Researcher: The target is a DUF4085 domain-containing protein from Ruminiclostridium cellobioparum, possibly just one domain of it.

Target sequence: MKYFTKKLWADIQNEKKYEETRDLWDNAVSEYHKQFEGLKSRLPVDVYEIYKQYSLHDSRIVSLEAVNYSPIKRSNKSKRSNKSICVTLKISIDDNILIFEYKNVTDINFKYSVENQKFEDINDNLGYIGYDELTEKNKNYLMHEFLLSTGNTIEIIFKNVKVFLG

Starting minibinder: HERLTAAGFGEIMMTVLVKQVRAALALRRRDPALRALSEAAFRERVKQRNGLNQLPNEDGQRLLDEAFRRVEAE

Predicted complex (target, then binder):
Amino acid sequence: MKYFTKKLWADIQNEKKYEETRDLWDNAVSEYHKQFEGLKSRLPVDVYEIYKQYSLHDSRIVSLEAVNYSPIKRSNKSKRSNKSICVTLKISIDDNILIFEYKNVTDINFKYSVENQKFEDINDNLGYIGYDELTEKNKNYLMHEFLLSTGNTIEIIFKNVKVFLG
Amino acid sequence: HERLTAAGFGEIMMTVLVKQVRAALALRRRDPALRALSEAAFRERVKQRNGLNQLPNEDGQRLLDEAFRRVEAE
């Protein structure tokens, strides 16, 4: 996370620090959206418009799946995409499932830890999405980062993404 | 799977925001500290706690106002 960091998120929620943190927060919002608008030509229109107008805050991670198509037999029907890692991320929002499909994935980073958890608590150890960021990694790749309420993080570096309603 | 549009996502998000506003108003009725806040201060706290503060201020405020309007119309 480059803008909505763990520290900034903790500080904005702290009543003693709220007033002094507001200006930093407003600056993070401004700088994030300035860079995000520069991604318009690099994102599908629906993904761009969703992230321009809305936030995934309080949504919950359902699943993260990575499939290595490289060892799967090449067929004449699927020559290019069969050699790359594909990632599917499912997010629950109220009674709906949002599905992100990432293609041409170069990096998958998922930091997960459980501290002092009962078995029932392990099913909620991802908590909810605090914030997520779509940013440029380089000229060819984008980065999608998630900061969860439990302190767990997800980072996906990819070239192409699509979003569906399940 | 159905392709997701920004309009379709907006309907989902408004449903979530209405539920959160309804819960926040119920909590305010029980909590003297929240009742002591001005209407503007209370609504700003709701905006911050519901992730609307990740959006530019005008966009977040528009969504918040619509959610409050819908709850008040119930």
């Amino acid at each position: 996370m480059k803008y909505f960091t763990k520290k900034l998120w903790a500080d904005i929620q702290n009543e003693k620090k709220y007033e002094e943190t507001r200006d930093l927060w407003d600056n993070a919002v401004s700088e994030y959206h300035k860079q995000f608008e520069g991604l318009k030509s690099r994102l599908p229109v629906d993904v761009y418009e969703i992230y321009k107008q809305y936030s995934l805050h309080d949504s919950r991670i359902v699943s993260l799946e990575a499939v290595n198509y490289s060892p799967i037999k090449r067929s004449n029907k699927s020559k290019r995409s069969n050699k790359s890692i594909c990632v599917t991320l499912k997010i629950s929002i109220d009674d709906n499932i949002l599905i992100f499909e990432y293609k041409n994935v170069t990096d998958i980073n998922f930091k997960y830890s459980v501290e002092n958890q009962k078995f029932e608590d392990i099913n909620d150890n991802l908590g909810y999405i605090g914030y997520d960021e779509l940013t440029e990694k380089n000229k060819n790749y984008l980065m999608h980062e998630f900061l969860l309420s439990t302190g767990n993080t997800i980072e996906i570096i990819f070239k192409n993404v699509k979003v569906f309603l399940g | 799977h159905e392709r997701l549009t920004a309009a379709g996502f907006g309907e989902i998000m408004m449903t979530v925001l209405v539920k959160q506003v309804r819960a926040a108003l119920a909590l305010r009725r029980r909590d003297p500290a929240l009742r002591a806040l001005s209407e503007a201060a209370f609504r700003e706290r709701v905006k911050q706690r519901n992730g609307l503060n990740q959006l530019p201020n005008e966009d977040g405020q528009r969504l918040l106002d619509e959610a409050f309007r819908r709850v008040e119309a119930e």

How does the binder sit?

Modeller: Its opening loop and helix 1 place Leu4, Phe9 and Ile12 on a hydrophobic patch that includes target Ile50, Tyr54, Ile93, Leu98 and Leu165. Helix 3 forms salt bridges to target Glu15 and Arg22, and the following loop reaches target Trp25, His33 and Tyr131. All structures and binding changes here are computed, with none confirmed by measurement.

Researcher: Binder Ile12 packs against target Ile93, Asn96 and Leu165, and binder Leu55 against target Gln53 and Tyr54. Does Ile12→Asn + Leu55→Tyr outperform the starting design?

Modeller: No, its predicted binding is far weaker. The complex cannot be modelled reliably, so the new contacts are unknown. Asparagine may suit the hydrophobic patch poorly, or tyrosine may be too bulky.

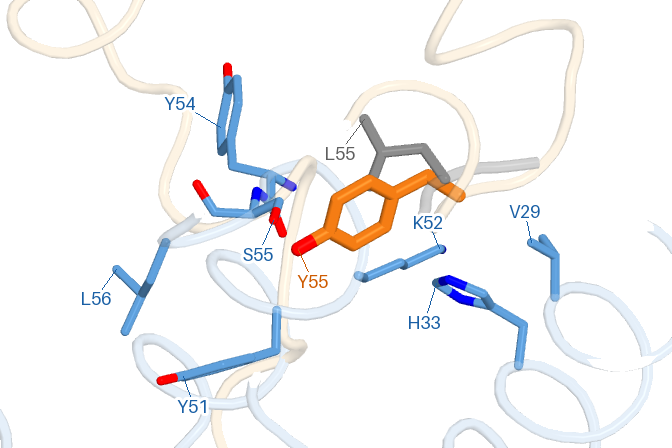
Leu55→Tyr laid onto the starting pose near target Tyr54 and Ser55, with the old side chain gray, the new one orange and target residues blue. Here and below, any dashes link polar atoms that lie close in one sampled model; the discussion ignores those that don't recur across predictions.

Researcher: Binder Glu2 makes a backbone hydrogen bond with target Leu165, and binder Glu44 a salt bridge with target Arg22. How does Glu2→Arg + Glu44→Asp change affinity?

Modeller: It is predicted to raise it, making this the parent sequence. Both contacts survive, and the shorter Asp44 adds a hydrogen bond to target Tyr18. That may help, though neither mutation can be credited alone.

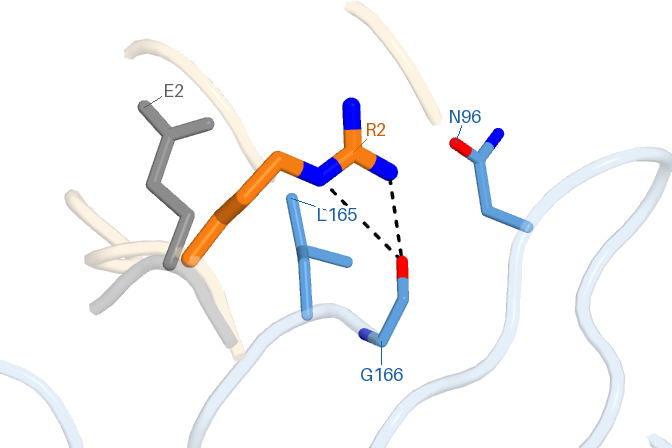
Glu2→Arg beside target Asn96, Leu165 and Gly166.

Researcher: Binder Asn53 packs against and hydrogen-bonds to target Trp25 and Tyr131. Is Asn53→His a gain-of-affinity mutation?

Modeller: No, computed affinity falls. Histidine keeps the same interactions, so the local contacts don't explain the drop.

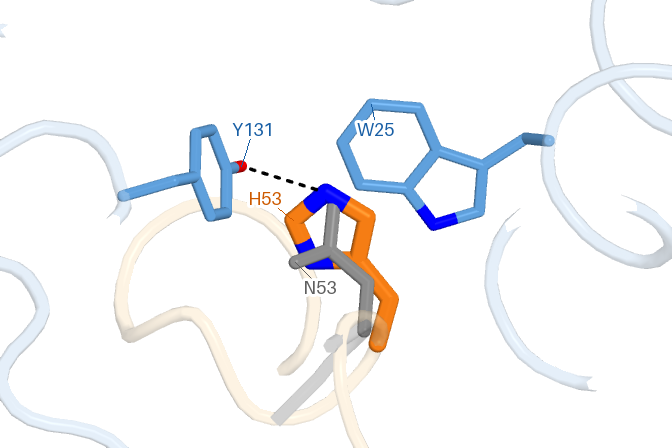
Asn53→His with target Trp25 and Tyr131.

Researcher: Binder Gln54 rests on target Phe4, Ser55 and Tyr131, and hydrogen-bonds to target His33, Ser55 and Asp132. How would a design with Gln54→His fare?

Modeller: Far worse than the parent sequence, by prediction. Histidine still touches Phe4 and Ser55 but loses Tyr131 and all those hydrogen bonds. Its rigid ring probably cannot match the reach of glutamine's flexible amide.

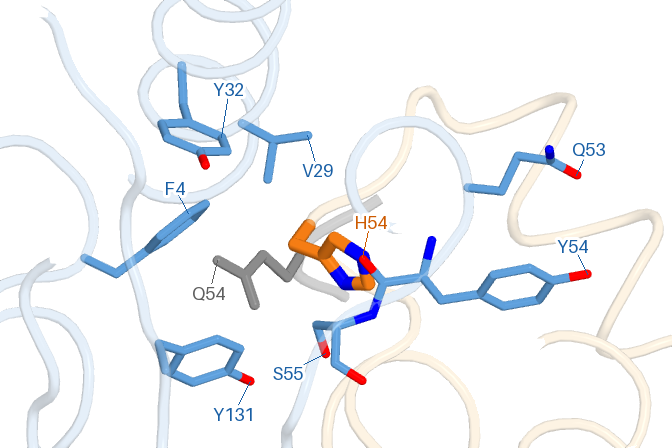
Gln54→His among target Phe4, Ser55 and Tyr131.

Researcher: Back to binder Ile12, which lies on target Ile93, Asn96 and Leu165. Does Ile12→Met leave binding unchanged?

Modeller: No, modelled binding goes down. Methionine keeps only Asn96. It is hydrophobic too, so isoleucine's branched shape seems to matter for meeting Ile93 and Leu165 together.

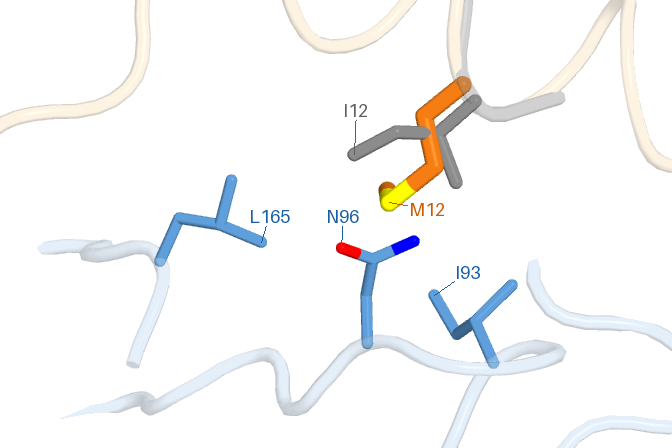
Ile12→Met with target Ile93, Asn96 and Leu165.

Researcher: Binder Gln20 hydrogen-bonds to target Asp58. Can Gln20→Asn out-bind the parent sequence?

Modeller: No, the prediction is roughly a tie, and the parent stays. The shorter asparagine makes no lasting target contact, suggesting that this neutral hydrogen bond contributes little.

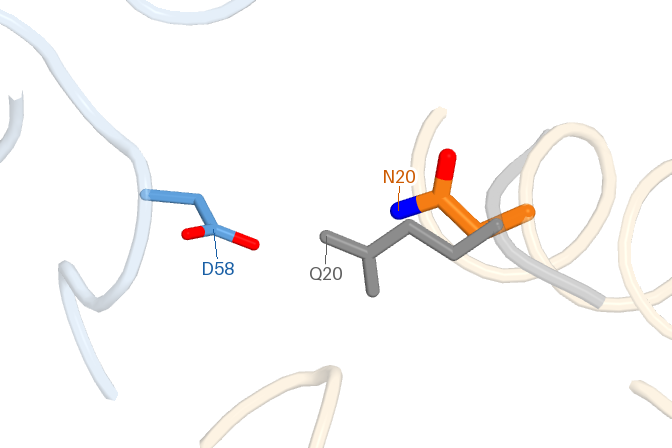
Gln20→Asn near target Asp58.

Researcher: Binder Met13 lies against target Tyr54. Is it fair to say Met13→Tyr outperforms the parent sequence?

Modeller: Yes, it is predicted to bind better and becomes the new parent. Tyrosine retains Tyr54 and also reaches target Ser55. Its broad ring plausibly covers this surface more fully.

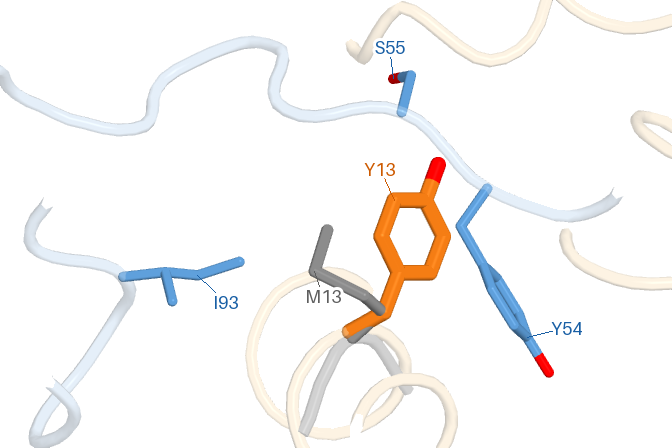
Met13→Tyr with target Tyr54, Ser55 and Ile93.

Researcher: Binder Thr5 only grazes target Asp46 and Ile50. What does Thr5→His do to affinity?

Modeller: It lowers predicted affinity. Histidine gains a hydrogen bond to Asp46, while binder Arg49 loses a backbone one to target His57. An exposed hydrogen bond competes with water and may offer little, but the cause is unclear.

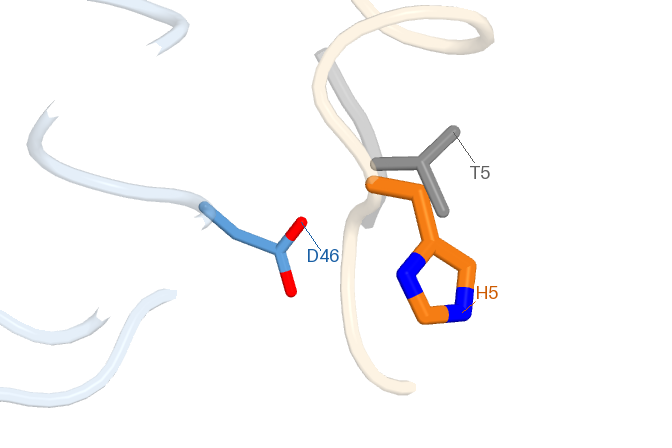
Thr5→His beside target Asp46.

Researcher: Binder Gly10 brushes target Tyr54, and binder Leu63 packs against it. Does Gly10→Asp + Leu63→Gln bring a gain in affinity?

Modeller: No, computed affinity drops sharply. Both new residues touch Tyr54, with Asp10 hydrogen-bonding to it and Gln63 to the backbone of target Gln53. However, binder Ala6 loses target Glu49, and binder Phe9 loses target Leu56. Polar groups crowding the ring may disturb helix 1, though either mutation could be responsible.

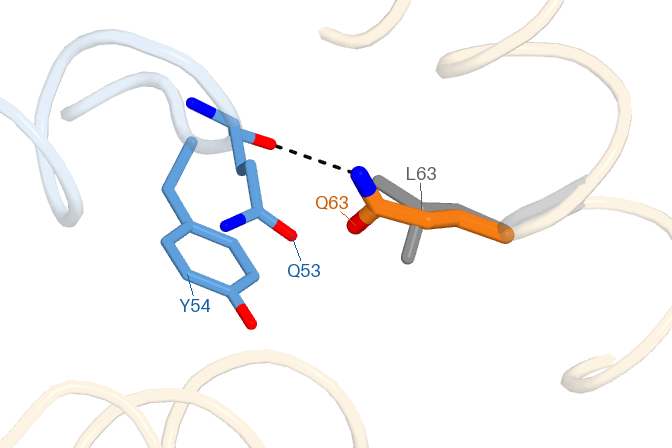
Leu63→Gln with target Gln53 and Tyr54.

Researcher: Binder Phe9 contacts target Ile50, Tyr54, Leu56, Ile93 and Leu98. Were the binder to carry Phe9→Glu, how would it compare?

Modeller: It is expected to bind far worse. Glutamate keeps only Ile50 and Tyr54. It probably leaves the pocket underfilled while bringing a charge into nonpolar surroundings.

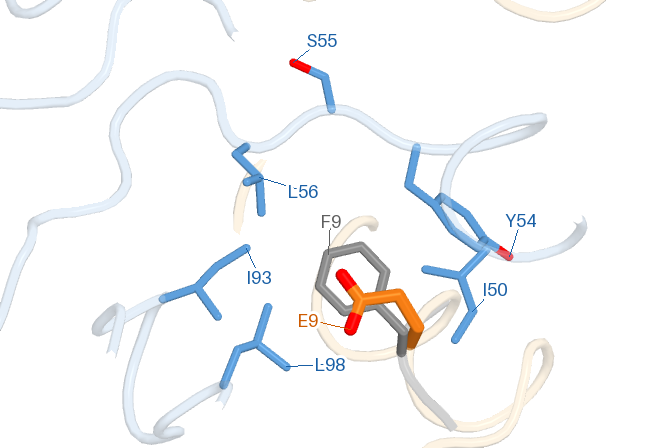
Phe9→Glu among target Ile50, Tyr54, Leu56, Ile93 and Leu98.

Researcher: Binder Arg3 forms a salt bridge with target Asp46, while binder Gln20 now has no stable partner. Is binding unchanged by Arg3→Pro + Gln20→Lys?

Modeller: No, predicted binding goes up, and this becomes the parent sequence. Lys20 packs against target Asp58 and forms a salt bridge with it. Pro3 only skims target Val163 and Phe164, but binder Ala6 gains a backbone hydrogen bond to Asp46, and binder Arg49 pairs with target Glu15. The new charge pairs, a stiffer opening loop, or both could account for the gain.

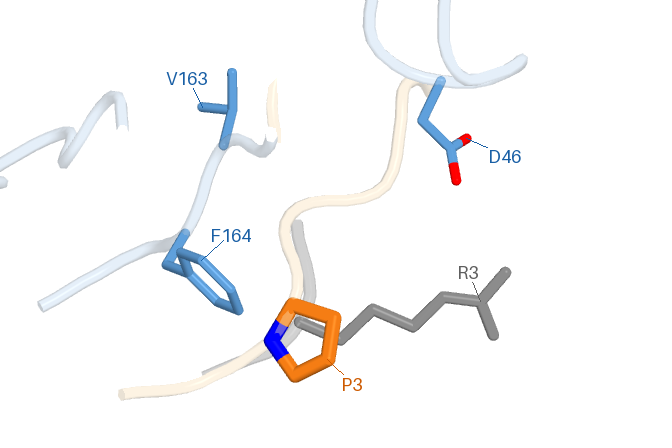
Arg3→Pro near target Asp46, Val163 and Phe164.

Researcher: Binder Leu4 packs against target Ile50, Leu98, Val163 and Phe164, with a backbone hydrogen bond to Val163. Binder Phe9 fills the neighbouring pocket. Can Leu4→Phe + Phe9→Ala beat the parent sequence?

Modeller: No, it falls short in the prediction. Phe4 adds target Leu165 but loses the backbone bond, and Ala9 loses target Leu56, Ile93 and Leu98. A ring at position 4 apparently cannot replace one at 9, although the two effects aren't separated.

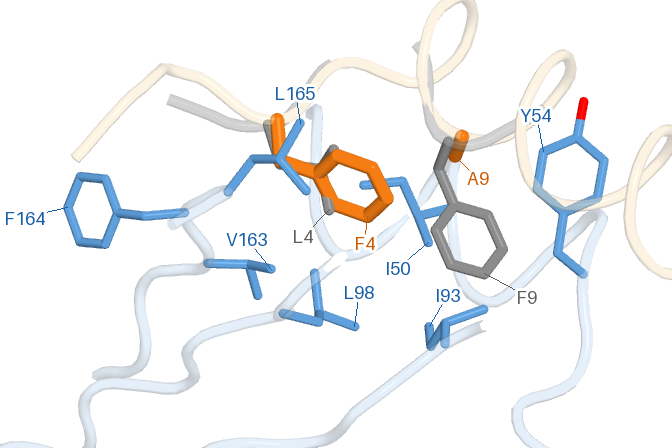
Leu4→Phe + Phe9→Ala with target Ile50, Tyr54, Leu98, Val163 and Phe164.

Researcher: Binder Ile12 still meets target Ile93, Asn96 and Leu165, and binder Arg45 forms a salt bridge with target Glu15. Does Ile12→Lys + Arg45→Phe outperform the parent sequence?

Modeller: No, it is predicted to underperform. Lys12 keeps Asn96 and Leu165 but loses Ile93, as methionine did, and Phe45 finds no steady partner. Poorer packing and the missing salt bridge may both contribute.

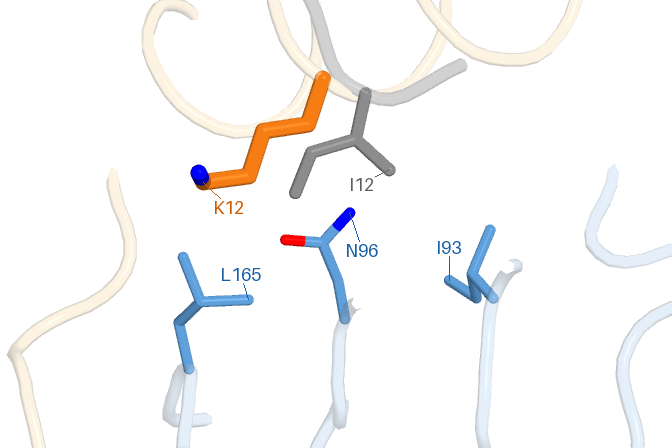
Ile12→Lys with target Ile93, Asn96 and Leu165.

Researcher: How does Phe9→Asn, in the binder position that touches target Ile50, Tyr54, Leu56, Ile93 and Leu98, affect affinity?

Modeller: Modelled affinity declines. Asparagine hardly reaches Ile50 and Tyr54, and binder Ile12 loses Ile93 too. Glutamate, alanine and asparagine all give up the same three aliphatic partners, which suggests the pocket needs hydrophobic bulk.

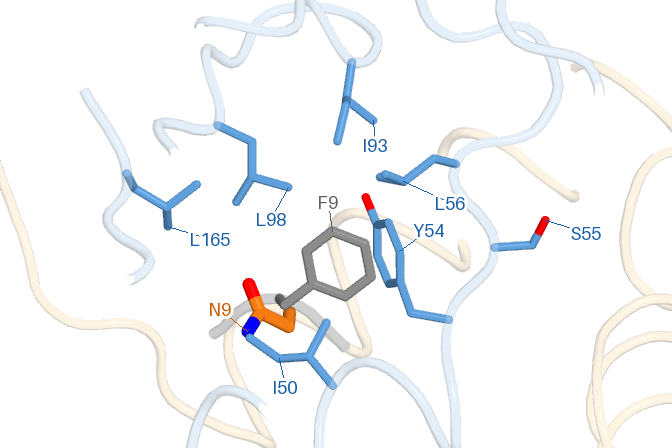
Phe9→Asn among target Ile50, Tyr54, Leu56, Ile93 and Leu98.

Researcher: Binder Leu55 rests on target Gln53 and Tyr54. Is Leu55→Ile a gain-of-affinity mutation?

Modeller: No, predicted affinity is about the same, so the parent is retained. Isoleucine keeps both contacts, and this spot seems tolerant of either branching pattern.

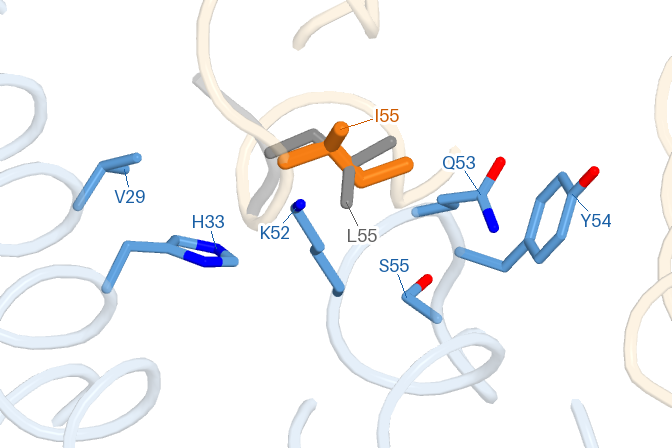
Leu55→Ile beside target Gln53 and Tyr54.

Researcher: Binder Arg2 packs against target Leu165 and shares a backbone hydrogen bond with it. Binder Asn53 hydrogen-bonds to target Trp25 and Tyr131. How would Arg2→His + Asn53→His fare?

Modeller: Worse than the parent sequence, the prediction says. His2 keeps the backbone bond but loses the packing. His53 holds Trp25 but loses Tyr131, and binder Gln54 loses its bond to target Asp132. Asn53→His was also unfavorable alone, so it probably contributes here.

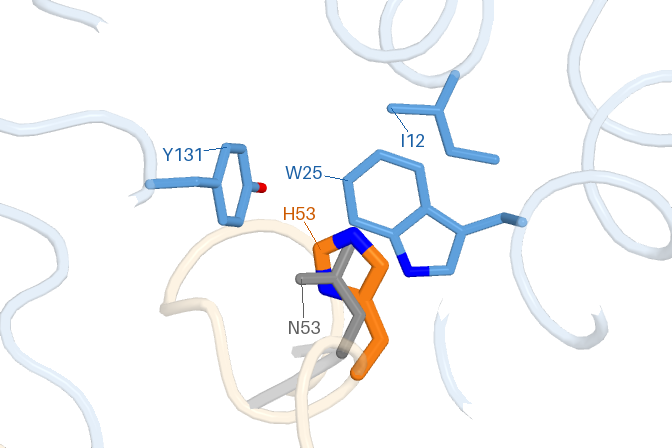
Asn53→His with target Ile12, Trp25 and Tyr131.

Researcher: Which design is best overall?

Modeller: The one carrying Glu2→Arg + Arg3→Pro + Met13→Tyr + Gln20→Lys + Glu44→Asp. It is predicted to bind far better than the start, with a confidently modelled interface.

Final sequence: HRPLTAAGFGEIYMTVLVKKVRAALALRRRDPALRALSEAAFRDRVKQRNGLNQLPNEDGQRLLDEAFRRVEAE

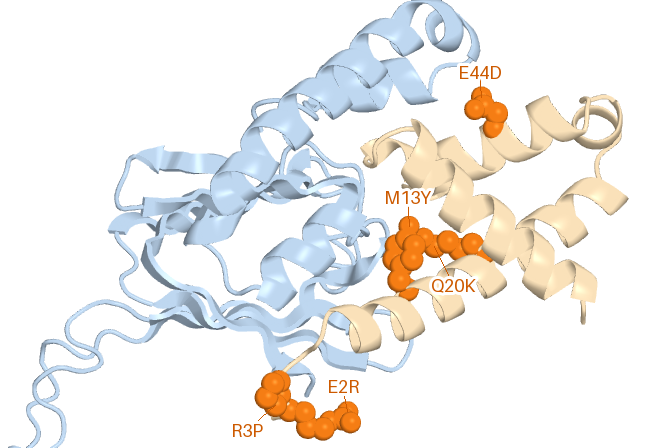
The final complex, with the target pale blue, the binder pale orange and side chains that differ from the start as orange spheres.

Researcher: What does this target want from a binder?

Modeller: The predictions favor a well-fitted hydrophobic core: a large nonpolar ring at binder position 9, branched isoleucine at 12, and tyrosine at 13 against target Tyr54. Binder Leu4 and Leu63 flank it, and position 55 accepts leucine or isoleucine. The loop after helix 3 favors amides, Asn53 at target Trp25 and Gln54 near target Tyr131 and Asp132.

Around these, the best model has binder Lys19 and Lys20 facing target Asp94 and Asp58, binder Arg45 and Arg49 facing target Glu15, and binder Asp44 bonded to target Tyr18. Lys20 and Asp44 arrived in pairs with Pro3 and Arg2, respectively, so their individual worth is uncertain.

The predictions argue against small or polar residues at binder position 9, unbranched ones at 12, histidine at 5, 53 or 54, and gaining hydrogen bonds around target Tyr54 at the expense of hydrophobic packing.